Scientist: Which surface of the target does this nanobody cover? The target is a DUF1654 domain-containing protein from Pseudomonas, and both chains are numbered sequentially, without antibody numbering.

Target: MEAHSLDRQSAKTYAALTRRIHAAVHSRLAQAEHQVIIRREPHESQSDWDRLIEEIRDAEVVTITPRPDGSAHLAWYVENEL

Starting binder: EVQLVESGGGVVQPGGSLRLSCVASRIPSIFLMEAWYRQTPGNQRDWLATIDYYGVINYADSVKGRFTVSRDNAKNTVYLQMNSLRPEDTALYYCRDEVLRYWGQGTLVTVSS

Modelled complex:
């Protein structure tokens, strides 16, 4: 039980982080500017954050730039709409 | 590289059904919001439905009740189940990621007797 509970807790914390960042990326402003600044909240684990950053870094169309205050700037190219 | 690949198009008779698939490659989960569109020659692409990573779905009124969208996050795949097909559903069907605004190549659906 304990081993499965820890695995479920790790999956739950990562899912909560990705849901929060998903909301930031889909915000009206981020969608209009094709960019957003994201930050780890104090309650979020550094390992979950690092995992998410690596997933983003692997994407070819998303540029991630570290900022001096520890946040990250995300920018993505979109094709022009007809 | 990022890719969206549609499949499942073909020729069916009126009243028939088809299931289209859209496989997304190398798009992080935080950017996933896929939509289905279709296009006939000489016309703009028409939005049909949108589904986000968490399963929130919206449909165009023109297809509500006949088309159903679903997703399998383990496969990074979105499906379009099309039922009660009509000749006017004949079109090139596209998958698009709405955040990155990246299009697939399309899959052709022909509804004719």
């Amino acid at each position: 039980m304990e081993a499965h509970s820890l695995d479920r807790q790790s999956a739950k914390t990562y899912a909560a982080l990705t849901r929060r960042i998903h909301a930031a990326v889909h915000s009206r402003l981020a969608q209009a500017e094709h960019q957003v600044i994201i930050r780890r909240e104090p309650h979020e684990s550094q390992s979950d954050w690092d995992r998410l950053i690596e997933e983003i870094r692997d994407a070819e169309v998303v540029t991630i730039t570290p900022r001096p205050d520890g946040s990250a700037h995300l920018a993505w190219y979109v094709e022009n709409e007809l | 590289e990022v890719q969206l690949v549609e499949s499942g198009g073909g020729v069916v008779q009126p009243g028939g059904s088809l299931r289209l698939s859209c496989v997304a490659s190398r798009i992080p989960s935080i950017f996933l919001m896929e939509a289905w569109y279709r296009q006939t020659p000489g016309n703009q692409r028409d939005w049909l439905a949108t589904i986000d990573y968490y399963g929130v779905i919206n449909y165009a009124d023109s297809v509500k009740g006949r088309f159903t969208v679903s997703r399998d996050n383990a496969k990074n795949t979105v499906y379009l189940q099309m039922n009660s097909l009509r000749p006017e559903d004949t079109a090139l069907y596209y998958c698009r990621d709405e955040v990155l605004r990246y299009w697939g190549q399309g899959t052709l659906v022909t509804v004719s007797s």

Colleague: It covers a helical face and the neighboring strand and loops. CDR1 lies across the helices, CDR2 meets target R19 and H22, and CDR3 runs beside target W76. The structures and outcomes are all computational predictions of the interface, not measurements. Each round is compared with the parent sequence, the best design so far.

Scientist: Does I30L+D52E improve complementarity with the target?

Colleague: No, predicted binding is about unchanged, so the parent sequence stays. In CDR1, leucine keeps isoleucine's contacts with target I21, H22, L52 and I56 but loses T18, while binder F31 gains target I56. In CDR2, the longer E52 only grazes target H22, where aspartate packs. These small shifts may offset one another.

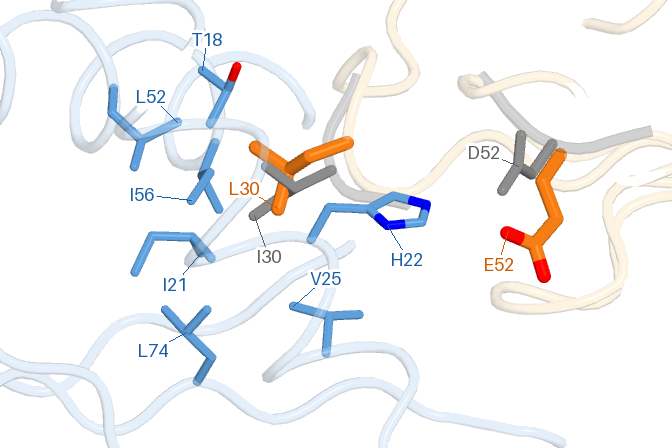
I30L+D52E near target T18, I21, H22 and I56, with old side chains gray, new ones orange and target residues blue. Here and below, any dashes link polar atoms that lie close in one sampled model; the text counts only contacts that most of the models share.

Scientist: Tell me plainly whether R26K helps or harms.

Colleague: Neither, in the prediction, and it isn't kept. This CDR1 arginine only brushes target D58, A59 and E60, and lysine brushes A59 alone. Swapping one positive charge for another at the rim probably changes little.

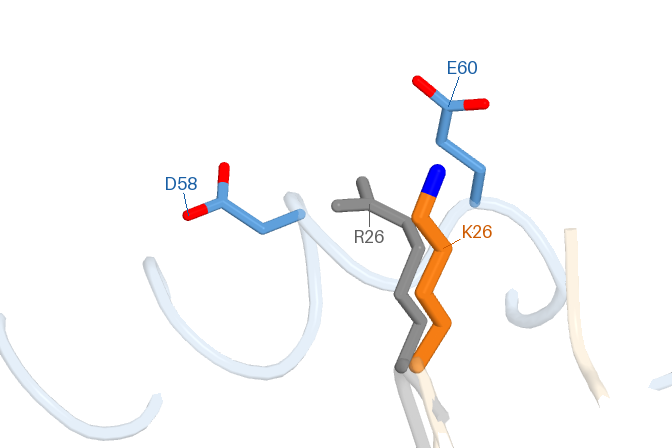
R26K beside target D58 and E60.

Scientist: I'm deciding whether to order P28Y. Does it bind better or worse than the parent sequence?

Colleague: Far worse, by prediction. Proline in CDR1 rests on target A59, whereas the tyrosine variant has no reliable placement. Proline's ring restricts the backbone, so the loop may depend on it for shape.

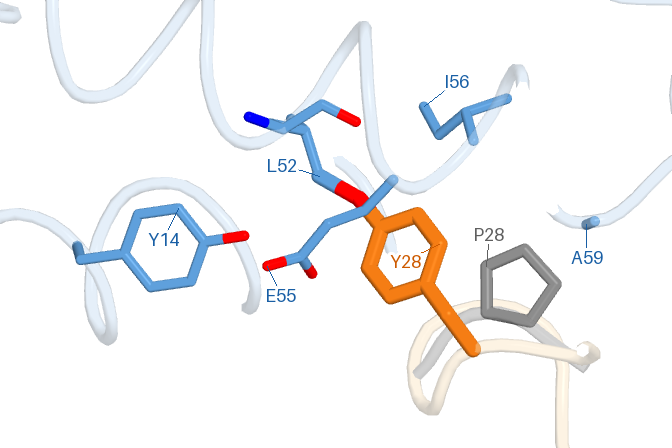
P28Y with target E55, I56 and A59.

Scientist: Is binding lost with S29Q+E98Q?

Colleague: No, it's predicted to improve, and this becomes the parent sequence. S29 in CDR1 hardly reaches the target, but the longer glutamine hydrogen-bonds to target T18. Position 98 in CDR3 loses its charge and still only skims target Q31. Elsewhere, binder R26 gains a salt bridge to target E60, binder L100 a backbone hydrogen bond with target E79, and binder R101 a hydrogen bond to target H34, while binder I30 leaves target H22. Neither mutation can take the credit alone.

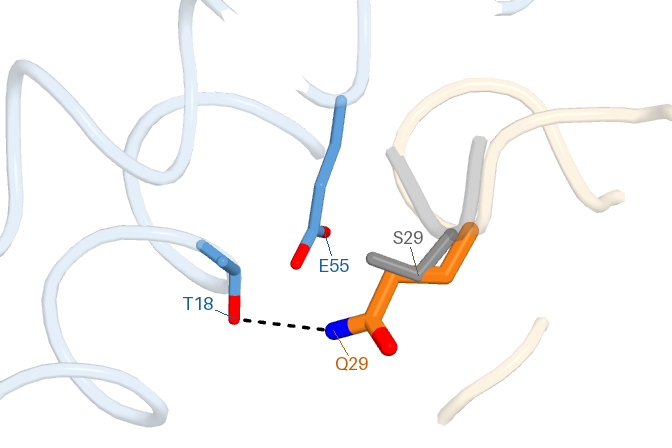
S29Q with target T18 and E55.

Scientist: Does D52N+L100S make for a better fit?

Colleague: No, predicted binding worsens sharply. Asparagine packs against target H22 as aspartate does. In CDR3, serine keeps the backbone bond with target E79 but gives up leucine's packing on target V61 and W76, and binder R101 loses its bond to target H34. Uncovering that hydrophobic patch is a plausible cost, though the mutations aren't separated.

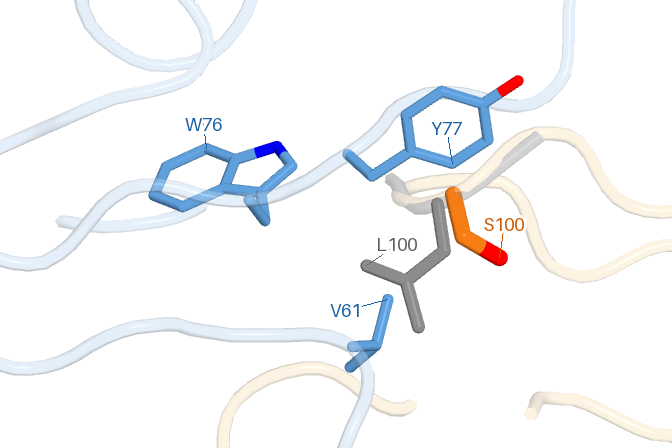
L100S with target V61, W76 and Y77.

Scientist: Does R96W+R101N help or harm?

Colleague: It harms predicted binding. Both sit in CDR3, and position 96 has no stable target contact in either the parent sequence or the variant. N101 keeps target V78 and hydrogen-bonds to the target N80 backbone, but loses arginine's hold on target H34. The salt bridge to target E60 and backbone bond with target E79 also disappear, so the cost may be spread across the interface.

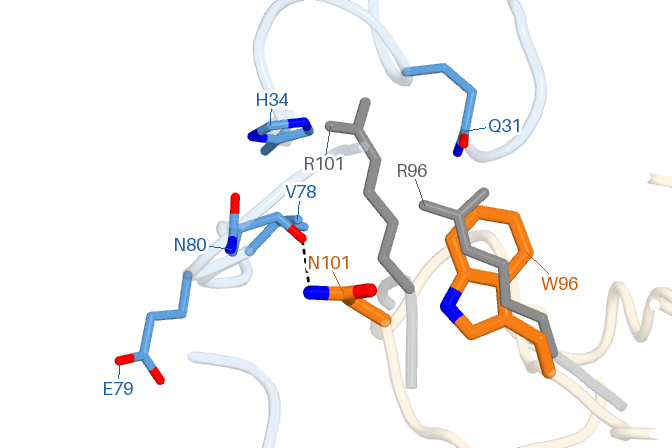
R96W+R101N with target H34, V78 and N80.

Scientist: Would D52E+L100Y bind better or worse if I ordered it?

Colleague: Worse; computed binding drops. E52 still packs on target H22. Tyrosine keeps leucine's contacts and adds target V62, but binder V99 loses its backbone hydrogen bond to target W76. Perhaps the ring nudges CDR3 out of position. D52E is tolerated alongside I30L, which points toward the tyrosine without proving it.

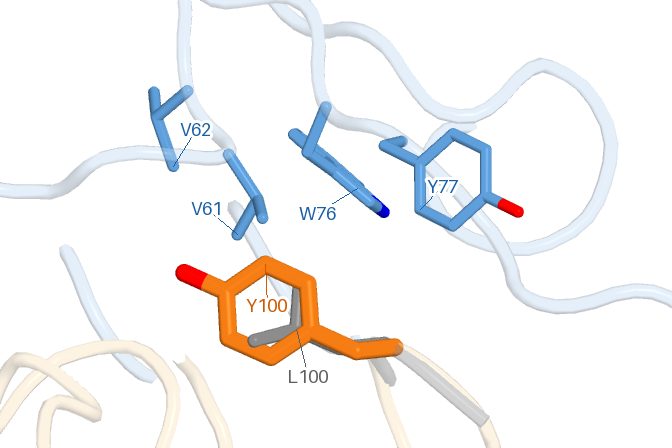
L100Y with target V61, V62 and W76.

Scientist: Is binding lost with I30W?

Colleague: Yes, it's predicted to decline steeply. Tryptophan keeps isoleucine's packing on target T18, I21 and I56, adds target L52, and hydrogen-bonds to target E55 and, through its backbone, H22. But binder Q29 loses its bond to target T18, and binder L32 its backbone bond to target H22. The bulky ring seems to gain contacts at its neighbors' expense.

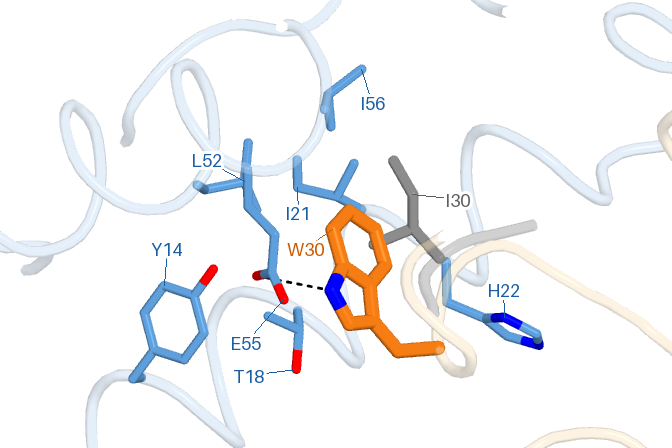
I30W among target T18, I21, H22, L52, E55 and I56.

Scientist: Does L32Q+R101G improve complementarity?

Colleague: Yes, predicted binding improves, making this the parent sequence. Position 32 in CDR1 bonds to target H22 through its backbone with either side chain. Glycine gives up arginine's contacts with target H34 and V78, leaving only glancing touches, while framework W103 gains packing on target L82. A flexible glycine might let the end of CDR3 settle, but the glutamine could matter too.

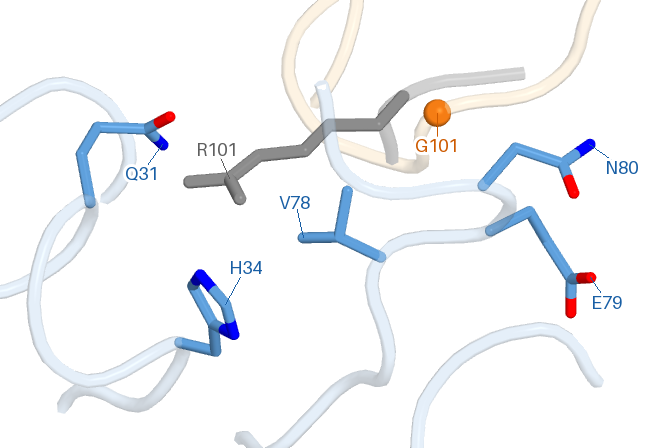
R101G with target H34, V78, E79 and N80.

Scientist: Plainly, does F31I help or harm?

Colleague: Neither, really, according to the prediction, so phenylalanine stays. Its ring in CDR1 packs on target V25, V62 and W76. Isoleucine keeps only V62 but gains a backbone hydrogen bond to target H26, apparently an even trade.

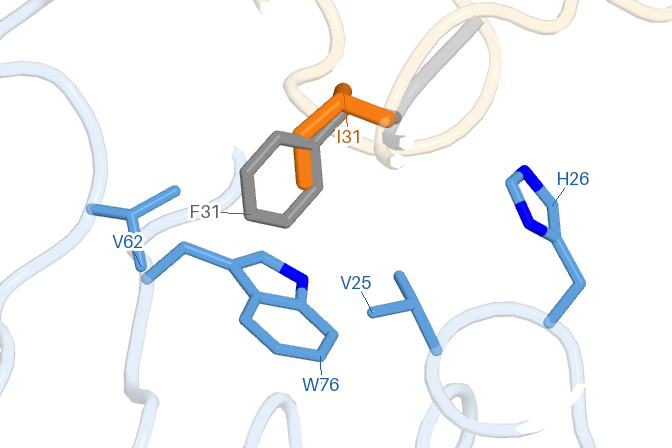
F31I with target V25, H26, V62 and W76.

Scientist: I'm considering ordering Y54W. Better or worse?

Colleague: Much worse, as modelled. This CDR2 tyrosine packs on target R19 and H22 and hydrogen-bonds to the R19 backbone. Tryptophan keeps the packing and adds target T18, but loses the bond. Tyrosine's shape and hydroxyl probably suit this stretch of helix better than a larger ring.

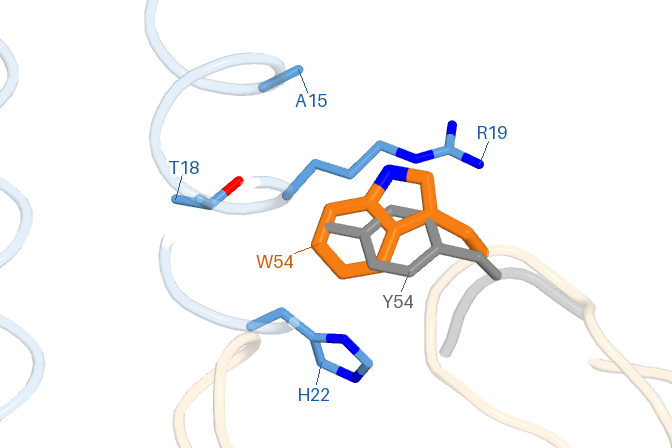
Y54W with target T18, R19 and H22.

Scientist: Is binding lost with P28A?

Colleague: Yes, predicted binding falls heavily. Proline's contact with target A59 gives way to a complex that can't be placed with confidence. Since small alanine fares as poorly as large tyrosine, the likely need is for proline's rigid ring.

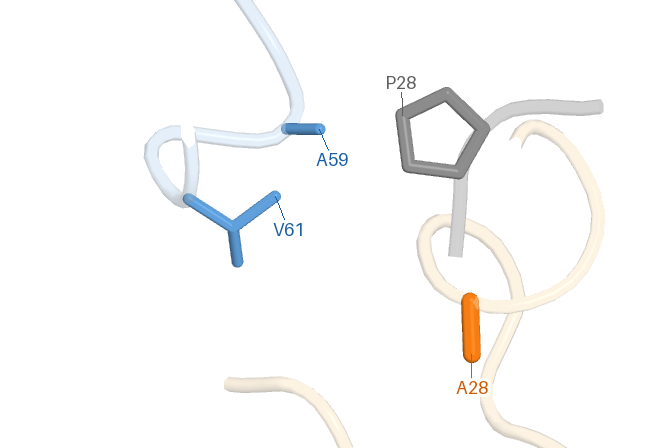
P28A laid onto the parent sequence's pose, with target A59 and V61.

Scientist: Does F31L improve the fit?

Colleague: Yes, binding is predicted to improve, and this is the new parent sequence. Leucine gives up the ring's packing on target V25 and W76, keeps V62, and gains the backbone hydrogen bond to target H26. Isoleucine makes the same contacts without the gain, so contacts alone don't explain it. Leucine branches farther from the backbone, which might matter.

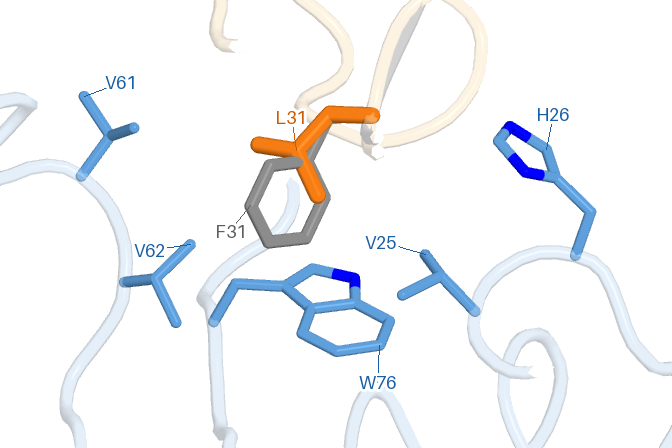
F31L with target V25, H26, V62 and W76.

Scientist: Does Y54H+G101H help or harm?

Colleague: It harms predicted binding greatly. H54 keeps tyrosine's packing and its bond to the target R19 backbone, and adds target T18. H101 packs on target V78, which glycine only brushes. Binder Q29 loses its bond to target T18, but the contacts hardly explain so large a drop. Keeping the R19 bond evidently isn't enough to protect this pair.

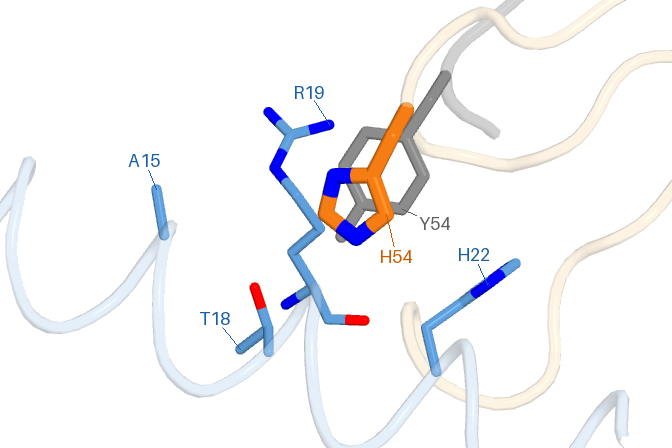
Y54H with target T18, R19 and H22.

Scientist: Should I expect better or worse binding from M33Q+L100W?

Colleague: Far worse, the prediction says. Glutamine in CDR1 packs on target H26 as methionine does. Tryptophan adds target V62 to leucine's packing but loses the backbone bond with target E79. CDR1 contacts shift too: binder I30 leaves target I21 and I56, and binder Q29 loses its bond to target T18. As with tyrosine, a ring at 100 may distort CDR3, though M33Q could share the blame.

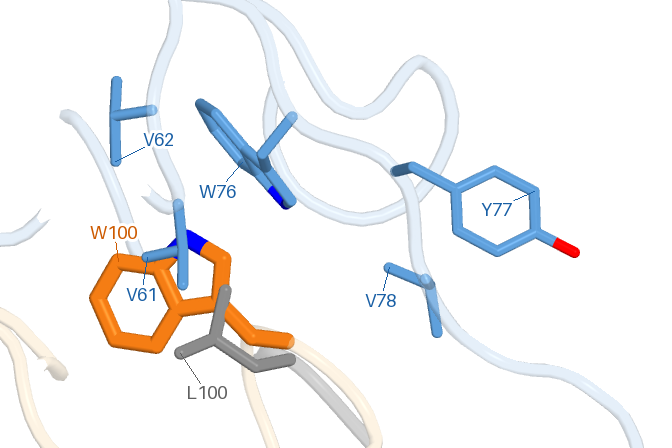
L100W with target V61, V62, W76 and Y77.

Scientist: Is binding lost with L31Q+G101P?

Colleague: Yes, the predicted decline is large. The binder adopts a different pose. Its Q31 makes no lasting contact, abandoning target H26 and V62, and P101 lands on target T18, L52 and E55, the helical face CDR1 normally covers. A polar side chain at 31, a stiffened CDR3 or both could disfavor the earlier arrangement.

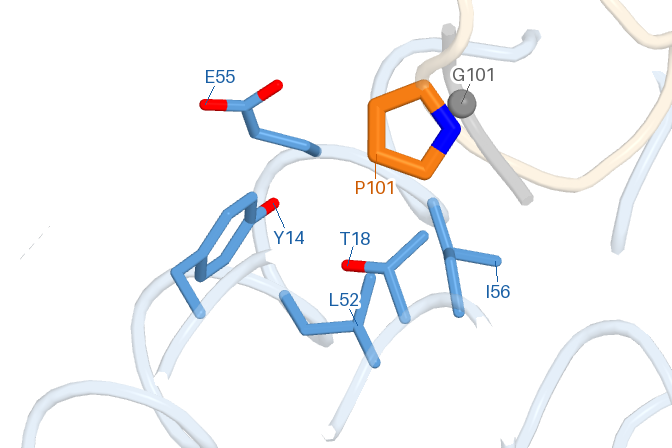
G101P with target T18, L52 and E55, the old binder laid onto the new pose.

Scientist: Does I30V+M33I improve complementarity?

Colleague: No, modelled binding worsens considerably. Valine keeps isoleucine's contacts and adds target L52, while I33 adds target H22 to methionine's packing on H26. However, binder L31 loses its backbone bond to target H26, binder V99 leaves that histidine, and binder P28 leaves target V61. Residues that branch close to the backbone may alter how CDR1 sits, but neither mutation is isolated.

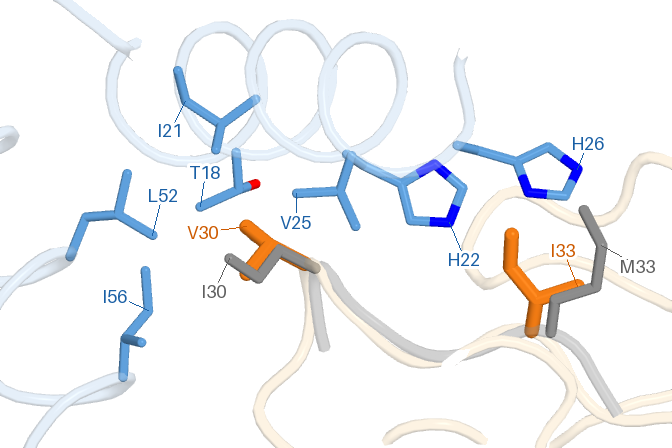
I30V+M33I with target I21, H22, H26, L52 and I56.

Scientist: Tell me whether L31S+Y102N helps or harms.

Colleague: It harms badly in the prediction. In the parent sequence, L31 engages target H26 and V62, and Y102 in CDR3 packs on target E79. The variant has no trustworthy pose, so its contacts can't be read. Shrinking both to small polar residues may remove support from two loops at once.

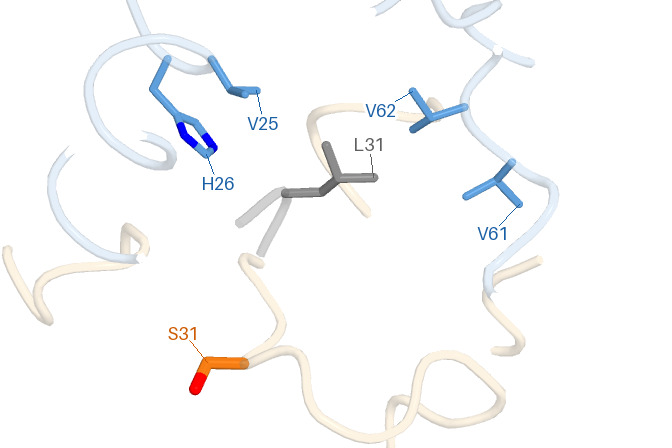
L31S laid onto the parent sequence's pose, with target V25, H26 and V62.

Scientist: If I order L31T, does it bind better or worse?

Colleague: Neither; it's predicted to be about the same, and leucine stays. Threonine loses the packing on target V62 but keeps the backbone bond to target H26. Framework Y37 gains target L82, while binder I30 loses target T18. Position 31 can apparently accept some polarity while that backbone bond survives.

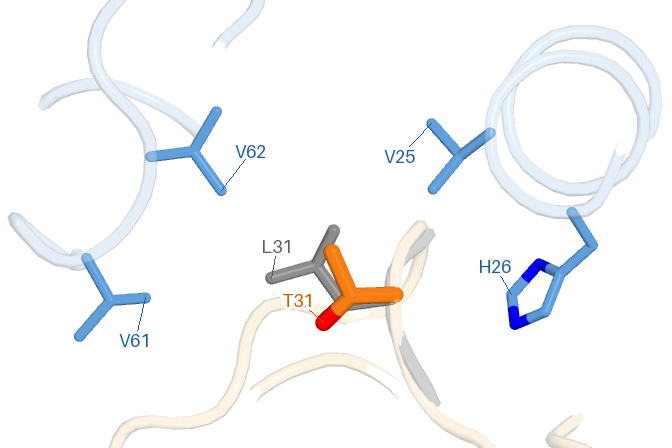
L31T with target V25, H26, V61 and V62.

Scientist: Which design comes out best overall?

Colleague: The one carrying S29Q+F31L+L32Q+E98Q+R101G. It is predicted to bind far better than the start, with a confidently modelled interface.

Final binder: EVQLVESGGGVVQPGGSLRLSCVASRIPQILQMEAWYRQTPGNQRDWLATIDYYGVINYADSVKGRFTVSRDNAKNTVYLQMNSLRPEDTALYYCRDQVLGYWGQGTLVTVSS

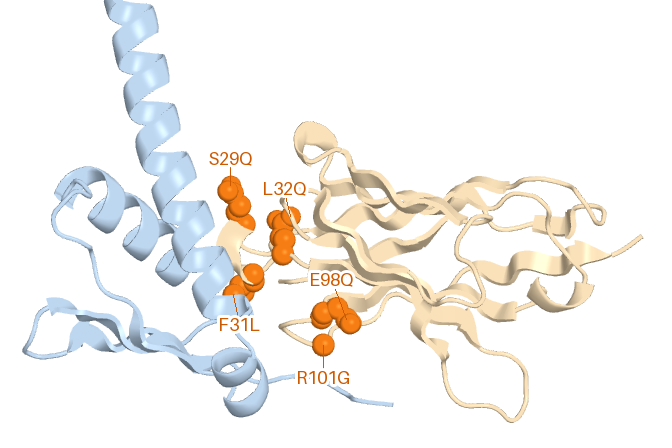
The whole final complex, with the target pale blue, the binder pale orange and side chains that differ from the start as orange spheres.

Scientist: So what does this target want from a binder?

Colleague: The predictions favor a CDR1 that follows the helices closely: proline at 28 against target A59 and V61, glutamine at 29 reaching target T18, and a medium aliphatic residue at 30 against target I21 and I56. At 31 they favor leucine, with threonine comparable. The backbones of 31 and 32 bond to target H26 and H22, and binder M33 rests on H26. In CDR2, they favor tyrosine at 54 against target R19 and H22, with D52 alongside.

In CDR3, the favored design sets V99 and L100 against target W76, with L100 also covering target V61 and bonding through its backbone to target E79. Glycine follows at 101, then Y102 on target E79, while framework R45 and W103 meet target L82. The glutamines at 29, 32 and 98 and that glycine arrive in pairs, so their individual worth is uncertain.

The predictions argue against replacing P28 or putting tryptophan at 30 or 54. Less certainly, because the evidence comes from paired mutations, they disfavor serine or aromatic rings at 100, serine or glutamine at 31, and proline or histidine at 101. Avoid adding packing at the expense of the loops' hydrogen bonds, a trade that repeatedly accompanies weaker predicted binding.